# Substitutions in a minibinder against a bacterial gamma carbonic anhydrase family protein

The target was a bacterial gamma carbonic anhydrase family protein.

Target sequence: MNQFSINQHQPELADDVYVAPGAMVMGKVRMAEKSSLWFNSVLRGDNEMITLGEETNFQDLSMGHTDPGFPLTIGNRVTVGHNCILHGCSIEDDCLIGMGSIIMNGCRIGRGSIIGAGSILLENQEIPPFSLVVGSPGQVKKTYDEKIIEKIRISSSVYTARAAKFLQELERI

Starting binder sequence: GDEEEEILNLSEEELKRLVERVKEFIARHSEEFLELFEKYKDDREEMYDVMVVFADFHPDSAEELFSLF

A model of the two together, with the target as the first chain:
């Protein structure tokens, strides 16, 4: 009972997507292969499209929403940490969004970037690829060599494996 | 932040001790991150980057990890 349609729009999830108990997905949402939505998270697609790429994990208590003109687009192999608010933003492949972060409409997070835990990115911030962003308001503090991608991918790889395990082994009691 | 600058300025002996403590800490939490740490432990900047990603992945362990400094 985790998926809902509204105004003839319904979620389109690949066959191997994991949606944990308490997670809610409604409306204009696409989730690609091996992506996952963890406990008590929300993707509310009652406005613009929400897209999660392959092997992306959207962790516990995080929510995704949109405003007119501001779709939420999350690329491949992205980790969205616990308790994040992602609203009408664009996150390219291989990013890590640290827990408790808030990313507002129109933000664009370049490939291979890390948003430090608890950061708040204000509307229309554009983050170059391979950046470390921290703070409220978020500021680029460091630029990584592209080797950071390998390090970030450990997180998405671990969650992809965990999602596959939970799909087979999690039991309601 | 201050932890990165501290690592860059350690003597080789101090760095060796830090590396062993961090390695033991990461090993208790993740074989995958241990392998990654071992790969980059000889490059101070890359090693620190591994620690940052590990801390974001294991946030409940982040304070303890950076207290090893």
């Amino acid at each position: 009972m985790n998926q809902f349609s509204i105004n003839q729009h319904q979620p389109e999830l690949a066959d191997d997507v994991y949606v944990a108990p308490g997670a809610m997905v409604m409306g204009k949402v696409r989730m690609a292969e091996k992506s996952s939505l963890w406990f008590n998270s929300v993707l509310r697609g009652d406005n613009e499209m929400i897209t999660l790429g392959e092997e992306t994990n959207f962790q516990d208590l995080s929510m995704g929403h949109t405003d007119p003109g501001f779709p939420l687009t999350i690329g491949n192999r992205v980790t969205v940490g616990h308790n994040c608010i992602l609203h009408g933003c664009s996150i390219e492949d291989d990013c890590l969004i640290g827990m408790g972060s808030i990313i507002m409409n129109g933000c664009r997070i370049g490939r291979g970037s890390i948003i430090g835990a608890g950061s708040i990115l204000l509307e229309n911030q554009e983050i170059p690829p391979f950046s470390l962003v921290v703070g409220s308001p978020g500021q680029v503090k460091k630029t990584y060599d592209e080797k950071i991608i390998e390090k970030i991918r450990i997180s998405s790889s671990v969650y992809t494996a965990r999602a596959a395990k939970f799909l087979q082994e999690l039991e309601r009691i | 932040g201050d932890e990165e600058e501290e690592i860059l300025n350690l003597s080789e002996e101090e760095l060796k001790r830090l590396v062993e403590r961090v390695k033991e800490f990461i090993a208790r939490h993740s074989e995958e991150f241990l392998e990654l740490f071992e790969k980059y432990k000889d490059d101070r900047e890359e090693m620190y980057d591994v620690m940052v990603v590990f801390a974001d992945f294991h946030p409940d362990s982040a304070e303890e990890l950076f207290s090893l400094f």

All structures and outcomes described here were computed, and none was measured in a laboratory.

## E to Q at position 4

The first candidate changed E to Q at position 4 of the binder, and predicted affinity fell. In the starting design, E4 in the first helix formed a salt bridge with target K142. With glutamine, the binder could not be placed reliably, so the new contacts were unknown. Glutamine is about the size of glutamate but neutral, which suggested that the charge mattered. The starting design was kept.

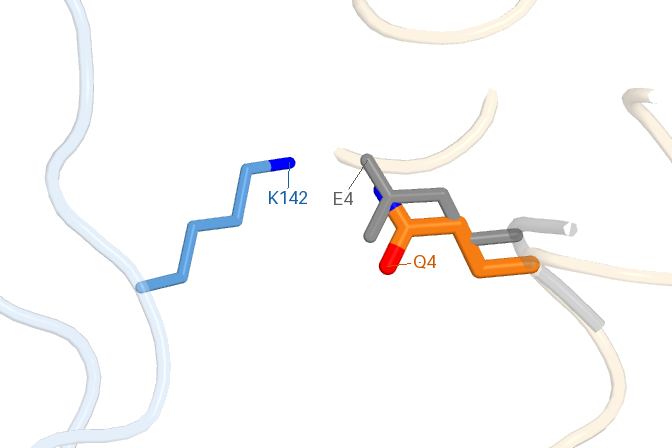
E to Q at position 4 beside target K142, with the old side chain in gray, the new one in orange and the target residue in blue. Throughout, dashed lines are the polar contacts of just the one model drawn; the discussion ignores those that don't recur across predictions.

## K to W at position 39

Changing K to W at position 39 weakened the modelled interaction. Binder K39, in the third helix, had rested against target E150 and paired with its charge. The candidate had no dependable binding geometry. A bulky, neutral indole cannot form that salt bridge, a plausible reason for the loss, and lysine was retained.

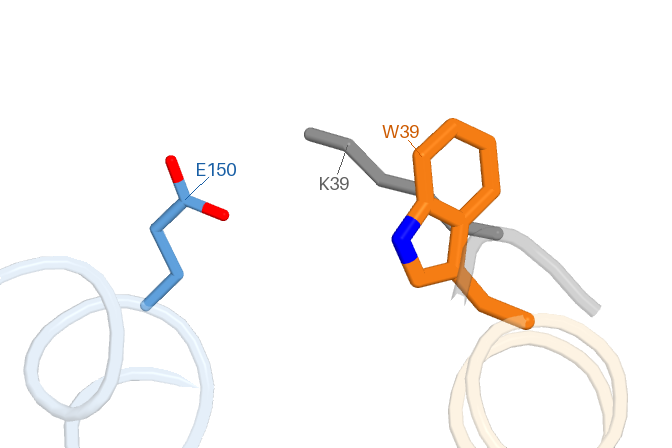
K to W at position 39, shown with target E150.

## D to V at position 56

With D to V at position 56, the binder was predicted to bind far better. D56, in the fourth helix, had lain against target L96. Valine kept that contact and also reached target I114. These target side chains are hydrophobic, so the gain probably came from improved nonpolar packing and from removing a carboxylate that is costly to shield from water. This candidate became the best design so far, and V56 was carried forward.

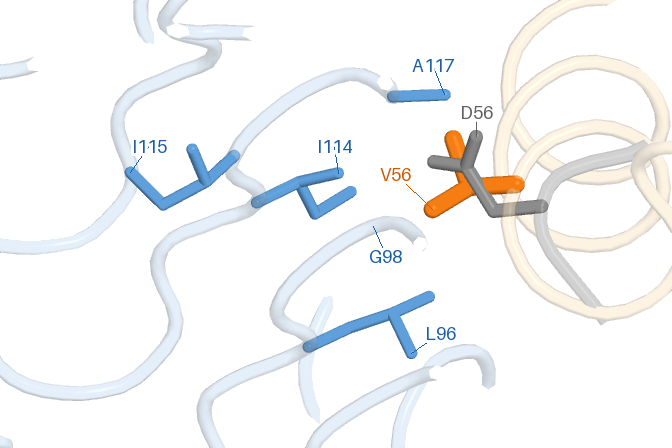
D to V at position 56 among target L96, G98, I114, I115 and A117.

## F to Y at position 33, D to N at position 49 and V to A at position 50

The next candidate combined F to Y at position 33, D to N at position 49 and V to A at position 50, and was disfavored by the calculation relative to the best design so far. Binder Y33 still met target I154, and A50 still met target K151. N49 stayed against target Y144 and K151, but a hydrogen bond replaced the salt bridge to target K142. Elsewhere, binder P59 gained contact with target A117, while binder L36 and F57 lost target E150 and V158, respectively.

The missing charge or the smaller side chain at position 50 could have contributed, but the effects could not be separated. None of the substitutions was kept.

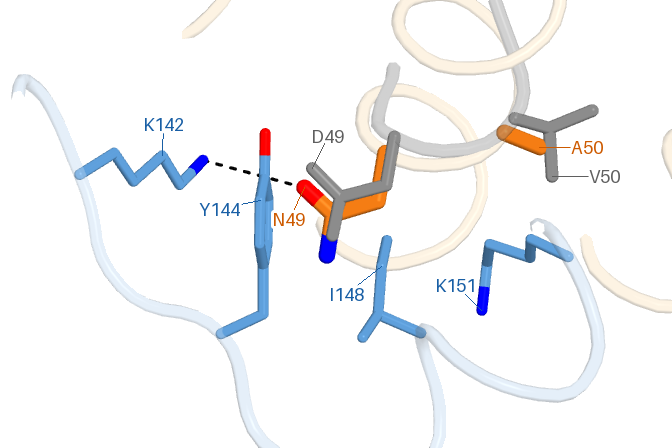
D to N at position 49 and V to A at position 50, with target K142, Y144, I148 and K151.

## L to E at position 36, Y to H at position 40 and V to Y at position 52

Together, L to E at position 36, Y to H at position 40 and V to Y at position 52 were predicted to destabilize the complex. Binder L36 had packed against target E150, K151 and I154. Glutamate stayed against K151 and I154 and formed a salt bridge with K151, but brought its negative charge close to E150. Binder Y40 had hydrogen-bonded to target E150 and leaned on E150 and K151, whereas histidine only grazed K151.

Binder V52 had scarcely reached target Y144, and tyrosine instead met target L132. Packing was also lost between binder K39 and target E150, and between binder V56 and target I114. The new contacts apparently did not offset the losses and the repulsion, and the candidate was set aside.

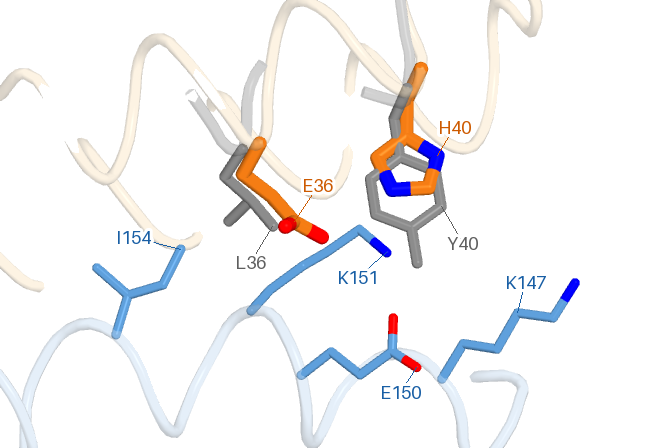
L to E at position 36 and Y to H at position 40, with target K147, E150, K151 and I154.

## K to R at position 16, E to A at position 35 and F to V at position 69

After the substitutions K to R at position 16, E to A at position 35 and F to V at position 69, predicted affinity rose. These binder positions lay in the second helix, the third helix and the terminal loop, respectively. None made consistent contact with the target before or after, so the contacts did not explain the gain, and no single substitution could be credited. All three were carried forward with V56 in the best design so far.

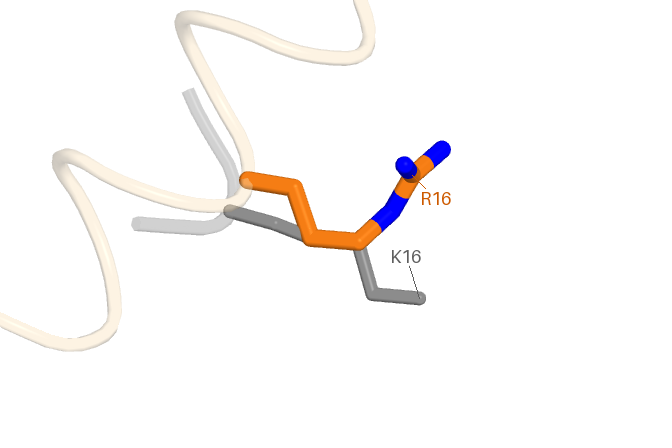
K to R at position 16, with no target residue near enough to be drawn.

## L to M at position 36, K to M at position 39 and Y to W at position 40

A candidate carrying L to M at position 36, K to M at position 39 and Y to W at position 40 was predicted to bind much worse. The original binder residues had together covered target E150, K151 and I154, with K39 giving E150 a salt bridge and Y40 giving it a hydrogen bond. The new complex was too uncertain for contacts to be assigned. Removing the lysine charge and tyrosine hydroxyl may have left E150 without suitable polar partners. The candidate was dropped.

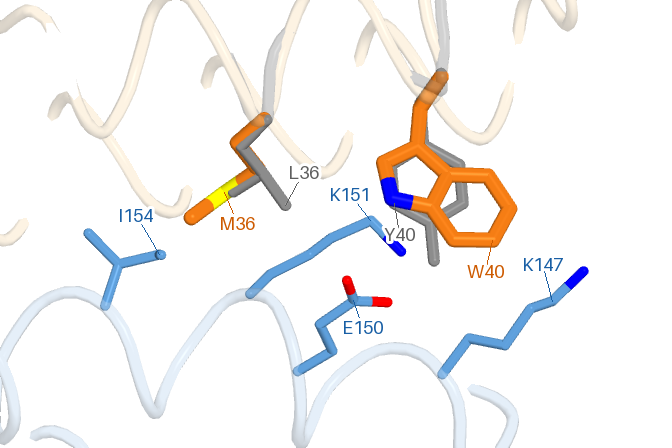
L to M at position 36 and Y to W at position 40, laid onto the earlier design's pose beside target K147, E150, K151 and I154.

## L to K at position 36

On its own, L to K at position 36 made the modelled interaction much weaker. Leucine had fitted against target I154, E150 and K151, while lysine gave no trustworthy placement. A positive charge near target K151 and the loss of branched hydrophobic surface were both plausible causes. The earlier candidates with glutamate or methionine here were consistent with a preference for leucine, although they carried other changes. L36 was retained.

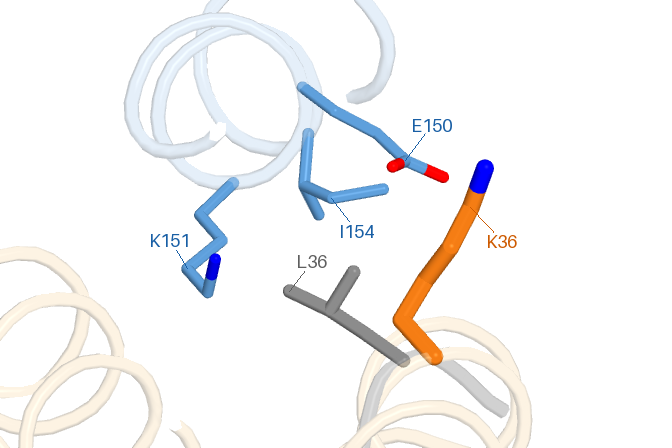
L to K at position 36, superimposed on the earlier design's pose with target E150, K151 and I154.

## F to L at position 33, E to K at position 46 and P to I at position 59

The combination of F to L at position 33, E to K at position 46 and P to I at position 59 was strongly disfavored by the calculation. Binder F33 had contacted target I154, and binder P59 had contacted target M99. Binder E46, although close to the acidic target D145, had formed salt bridges with target K147 and K151. No reliable arrangement emerged for the candidate, which was discarded. Charge reversal beside those lysines was a likely contributor, but it was not tested alone.

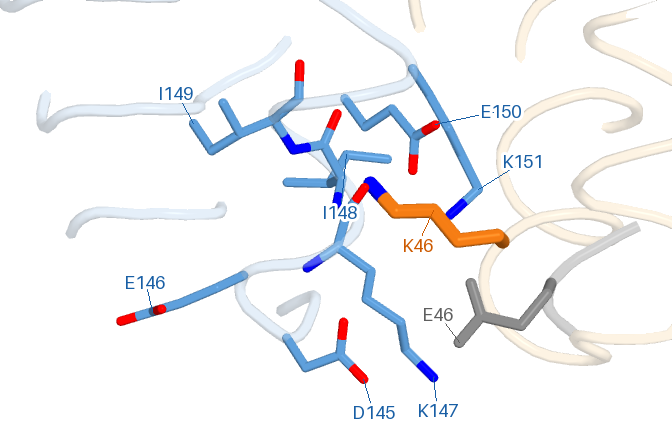
E to K at position 46, laid onto the earlier design's pose near target residues including D145, K147 and K151.

## F to P at position 33, D to G at position 49 and V to A at position 50

When F to P at position 33, D to G at position 49 and V to A at position 50 were introduced, predicted affinity fell sharply. Binder F33 had touched target I154, D49 had engaged target K142, Y144 and K151, and V50 had also lain against K151. The replacements could not be located with confidence. Besides removing side-chain surface and a salt bridge, the substitutions put proline and glycine into helices, which may have disturbed the fold. They were not kept.

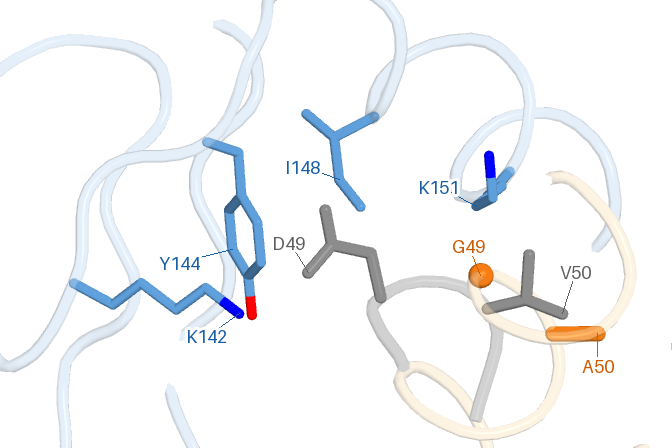
D to G at position 49 and V to A at position 50, with target K142, Y144, I148 and K151.

## V to A at position 56

Changing V to A at position 56 was predicted to destabilize the complex greatly. Valine had contacted target L96 and I114, but alanine, like the original aspartate, reached only L96. Absence of charge was therefore not enough, and the site appeared to need a nonpolar side chain large enough to reach I114. V56 stayed.

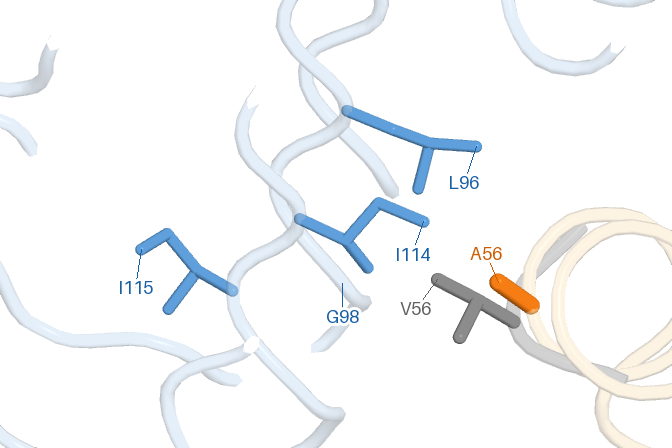
V to A at position 56 among target L96, G98, I114 and I115.

## P to I at position 59

The candidate with only P to I at position 59 was predicted to bind worse. Proline, in the binder's fifth helix, had rested on target M99, and isoleucine kept that contact while adding target A117. The contacts thus did not explain the decline, although proline may have helped to set the local backbone shape. The loss was smaller than when positions 33 and 46 also changed, suggesting that at least one of those substitutions had added to it. P59 was retained.

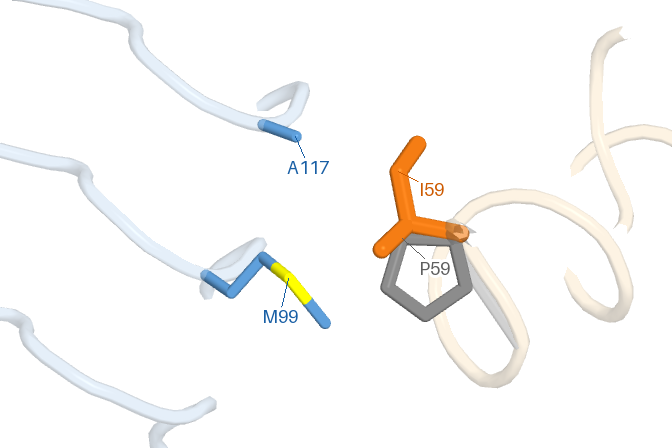
P to I at position 59 beside target M99 and A117.

## Y to P at position 48

With Y to P at position 48, the modelled interaction became far weaker. Tyrosine had only brushed target K142, and proline made no persistent contact. Binder D49 and V53 even gained packing against target I148 and I152, respectively, so lost contacts were a poor explanation. Proline lacks a backbone amide hydrogen and probably strained the fourth helix, which carried much of the interface. The substitution was rejected.

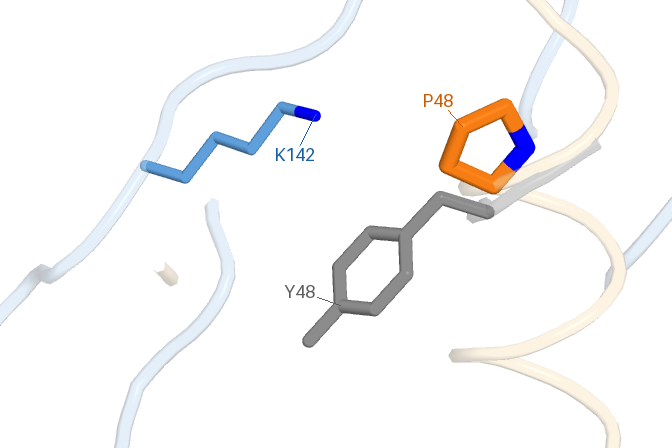
Y to P at position 48, shown with target K142.

## K to R at position 39

Substituting K to R at position 39 lowered predicted affinity. Arginine preserved the salt bridge to target E150 but lacked lysine's packing against that residue. Taken with the tryptophan result, this suggested that shape mattered alongside charge, with the broad guanidinium group fitting less well. Lysine remained.

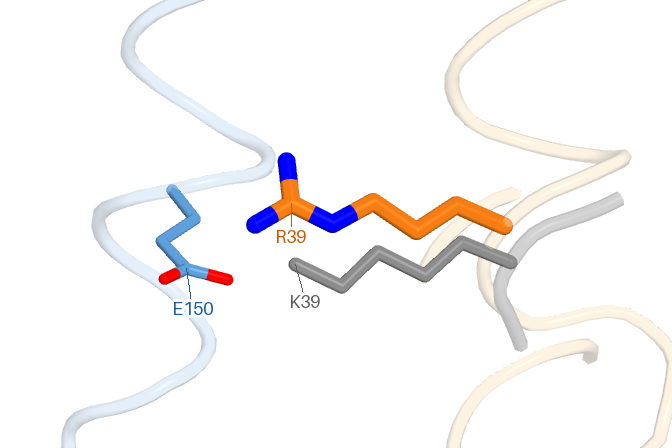
K to R at position 39 next to target E150.

## F to V at position 33, E to N at position 46 and F to D at position 57

A candidate combining F to V at position 33, E to N at position 46 and F to D at position 57 was predicted to bind far worse. Previously, binder F33 had met target I154, E46 had paired with target K147 and K151, and F57 had lain across target S155, V158 and Y159. How the candidate sat on the target was unresolved. It removed a charge from a complementary site and added one beside a largely nonpolar patch, either of which could have been costly. It was not carried forward.

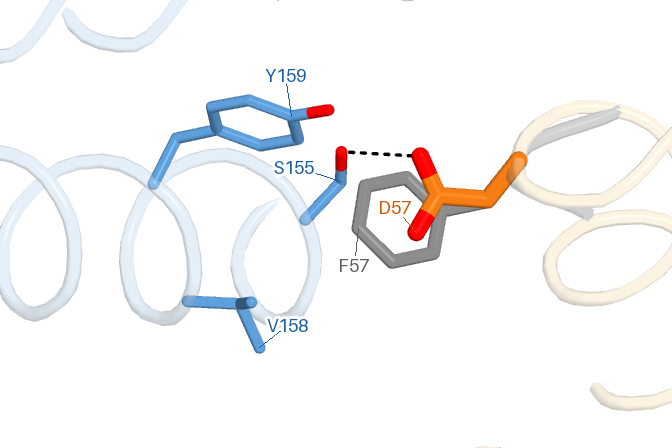
F to D at position 57, with target S155, V158 and Y159.

## E to D at position 46

The substitution E to D at position 46 was disfavored by the calculation. Aspartate kept the salt bridges to target K147 and K151 and was no longer close to target D145, while binder D49 gained a salt bridge to K151. However, glutamate's packing against K147 was lost. The longer side chain may have supplied a fit that charge alone could not, and E46 was kept.

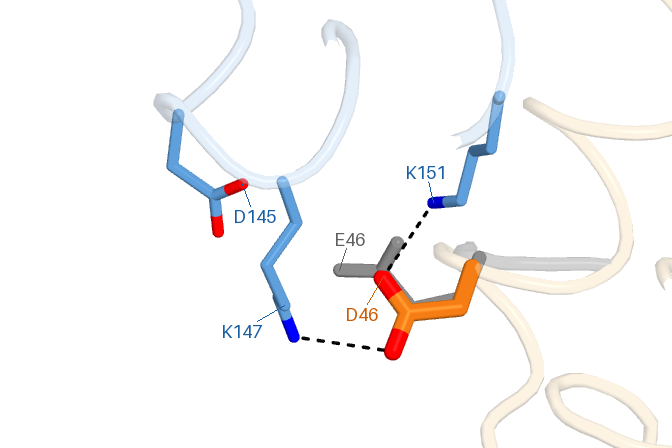
E to D at position 46 near target D145, K147 and K151.

## F to A at position 57

Changing F to A at position 57 strengthened the modelled interaction. The phenylalanine, in the binder's fourth helix, had covered target S155, V158 and Y159, whereas alanine made only glancing contact with target L96 and S155. The reduced contact did not itself explain the gain. One possibility was that the ring had crowded the interface. The result also suggested that losing the ring was not, alone, the problem in the earlier candidate with aspartate here. A57 was carried forward in the best design so far.

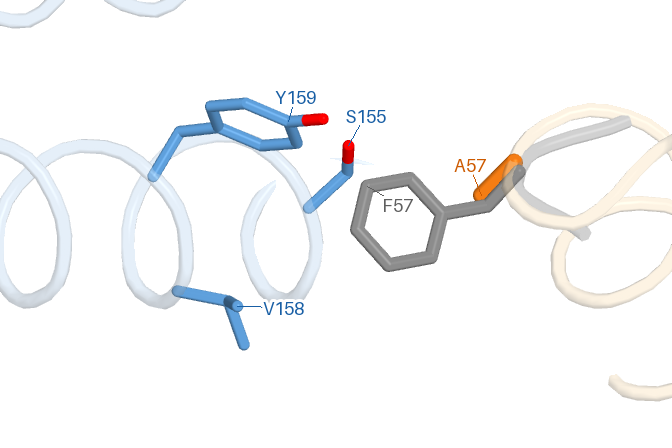
F to A at position 57, with target S155, V158 and Y159.

## E to R at position 20

With E to R at position 20, predicted affinity was essentially unchanged. Neither side chain at this position in the binder's second helix made lasting contact with the target, which probably explained why charge reversal was tolerated. The substitution was not adopted.

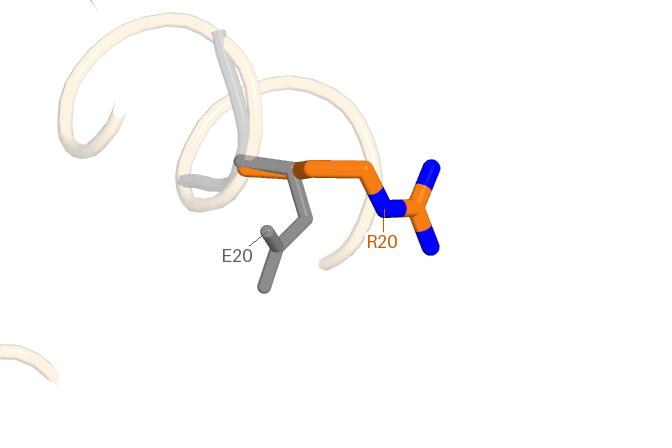
E to R at position 20, with no target residue close enough to be shown.

## The final design and what the target favored

The best design overall carried K to R at position 16, E to A at position 35, D to V at position 56, F to A at position 57 and F to V at position 69. It was predicted to bind far better than the starting design, and its interface was modelled with confidence.

Final binder sequence: GDEEEEILNLSEEELRRLVERVKEFIARHSEEFLALFEKYKDDREEMYDVMVVFAVAHPDSAEELFSLV

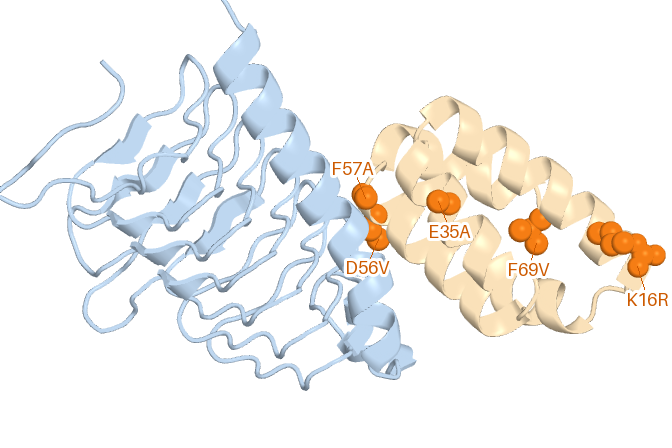
The whole final complex, with the target in pale blue, the binder in pale orange and the side chains that differ from the start as orange spheres.

The predictions favored a binder whose third and fourth helices matched both the nonpolar and the charged parts of the target. The clearest preference was for valine at binder position 56, against target L96 and I114, with a small alanine preferred to phenylalanine at position 57. Leucine was favored at position 36, against target E150, K151 and I154, and proline at position 59, against target M99. Binder E32, F33, V50 and V53 supplied further packing, although none was varied alone.

Among polar contacts, the calculation favored glutamate at binder position 4 for target K142, glutamate at position 46 for target K147 and K151, and lysine at position 39 for target E150. Binder D49, paired with target K142, and Y40, hydrogen-bonded to target E150, were also retained, though changed only in combinations. The predictions argued against removing these charge pairs, placing charge at positions 36 or 56, shrinking V56 or putting proline within an interface helix. Even charge-preserving substitutions at positions 39 and 46 were disfavored, and added contact did not reliably raise predicted affinity.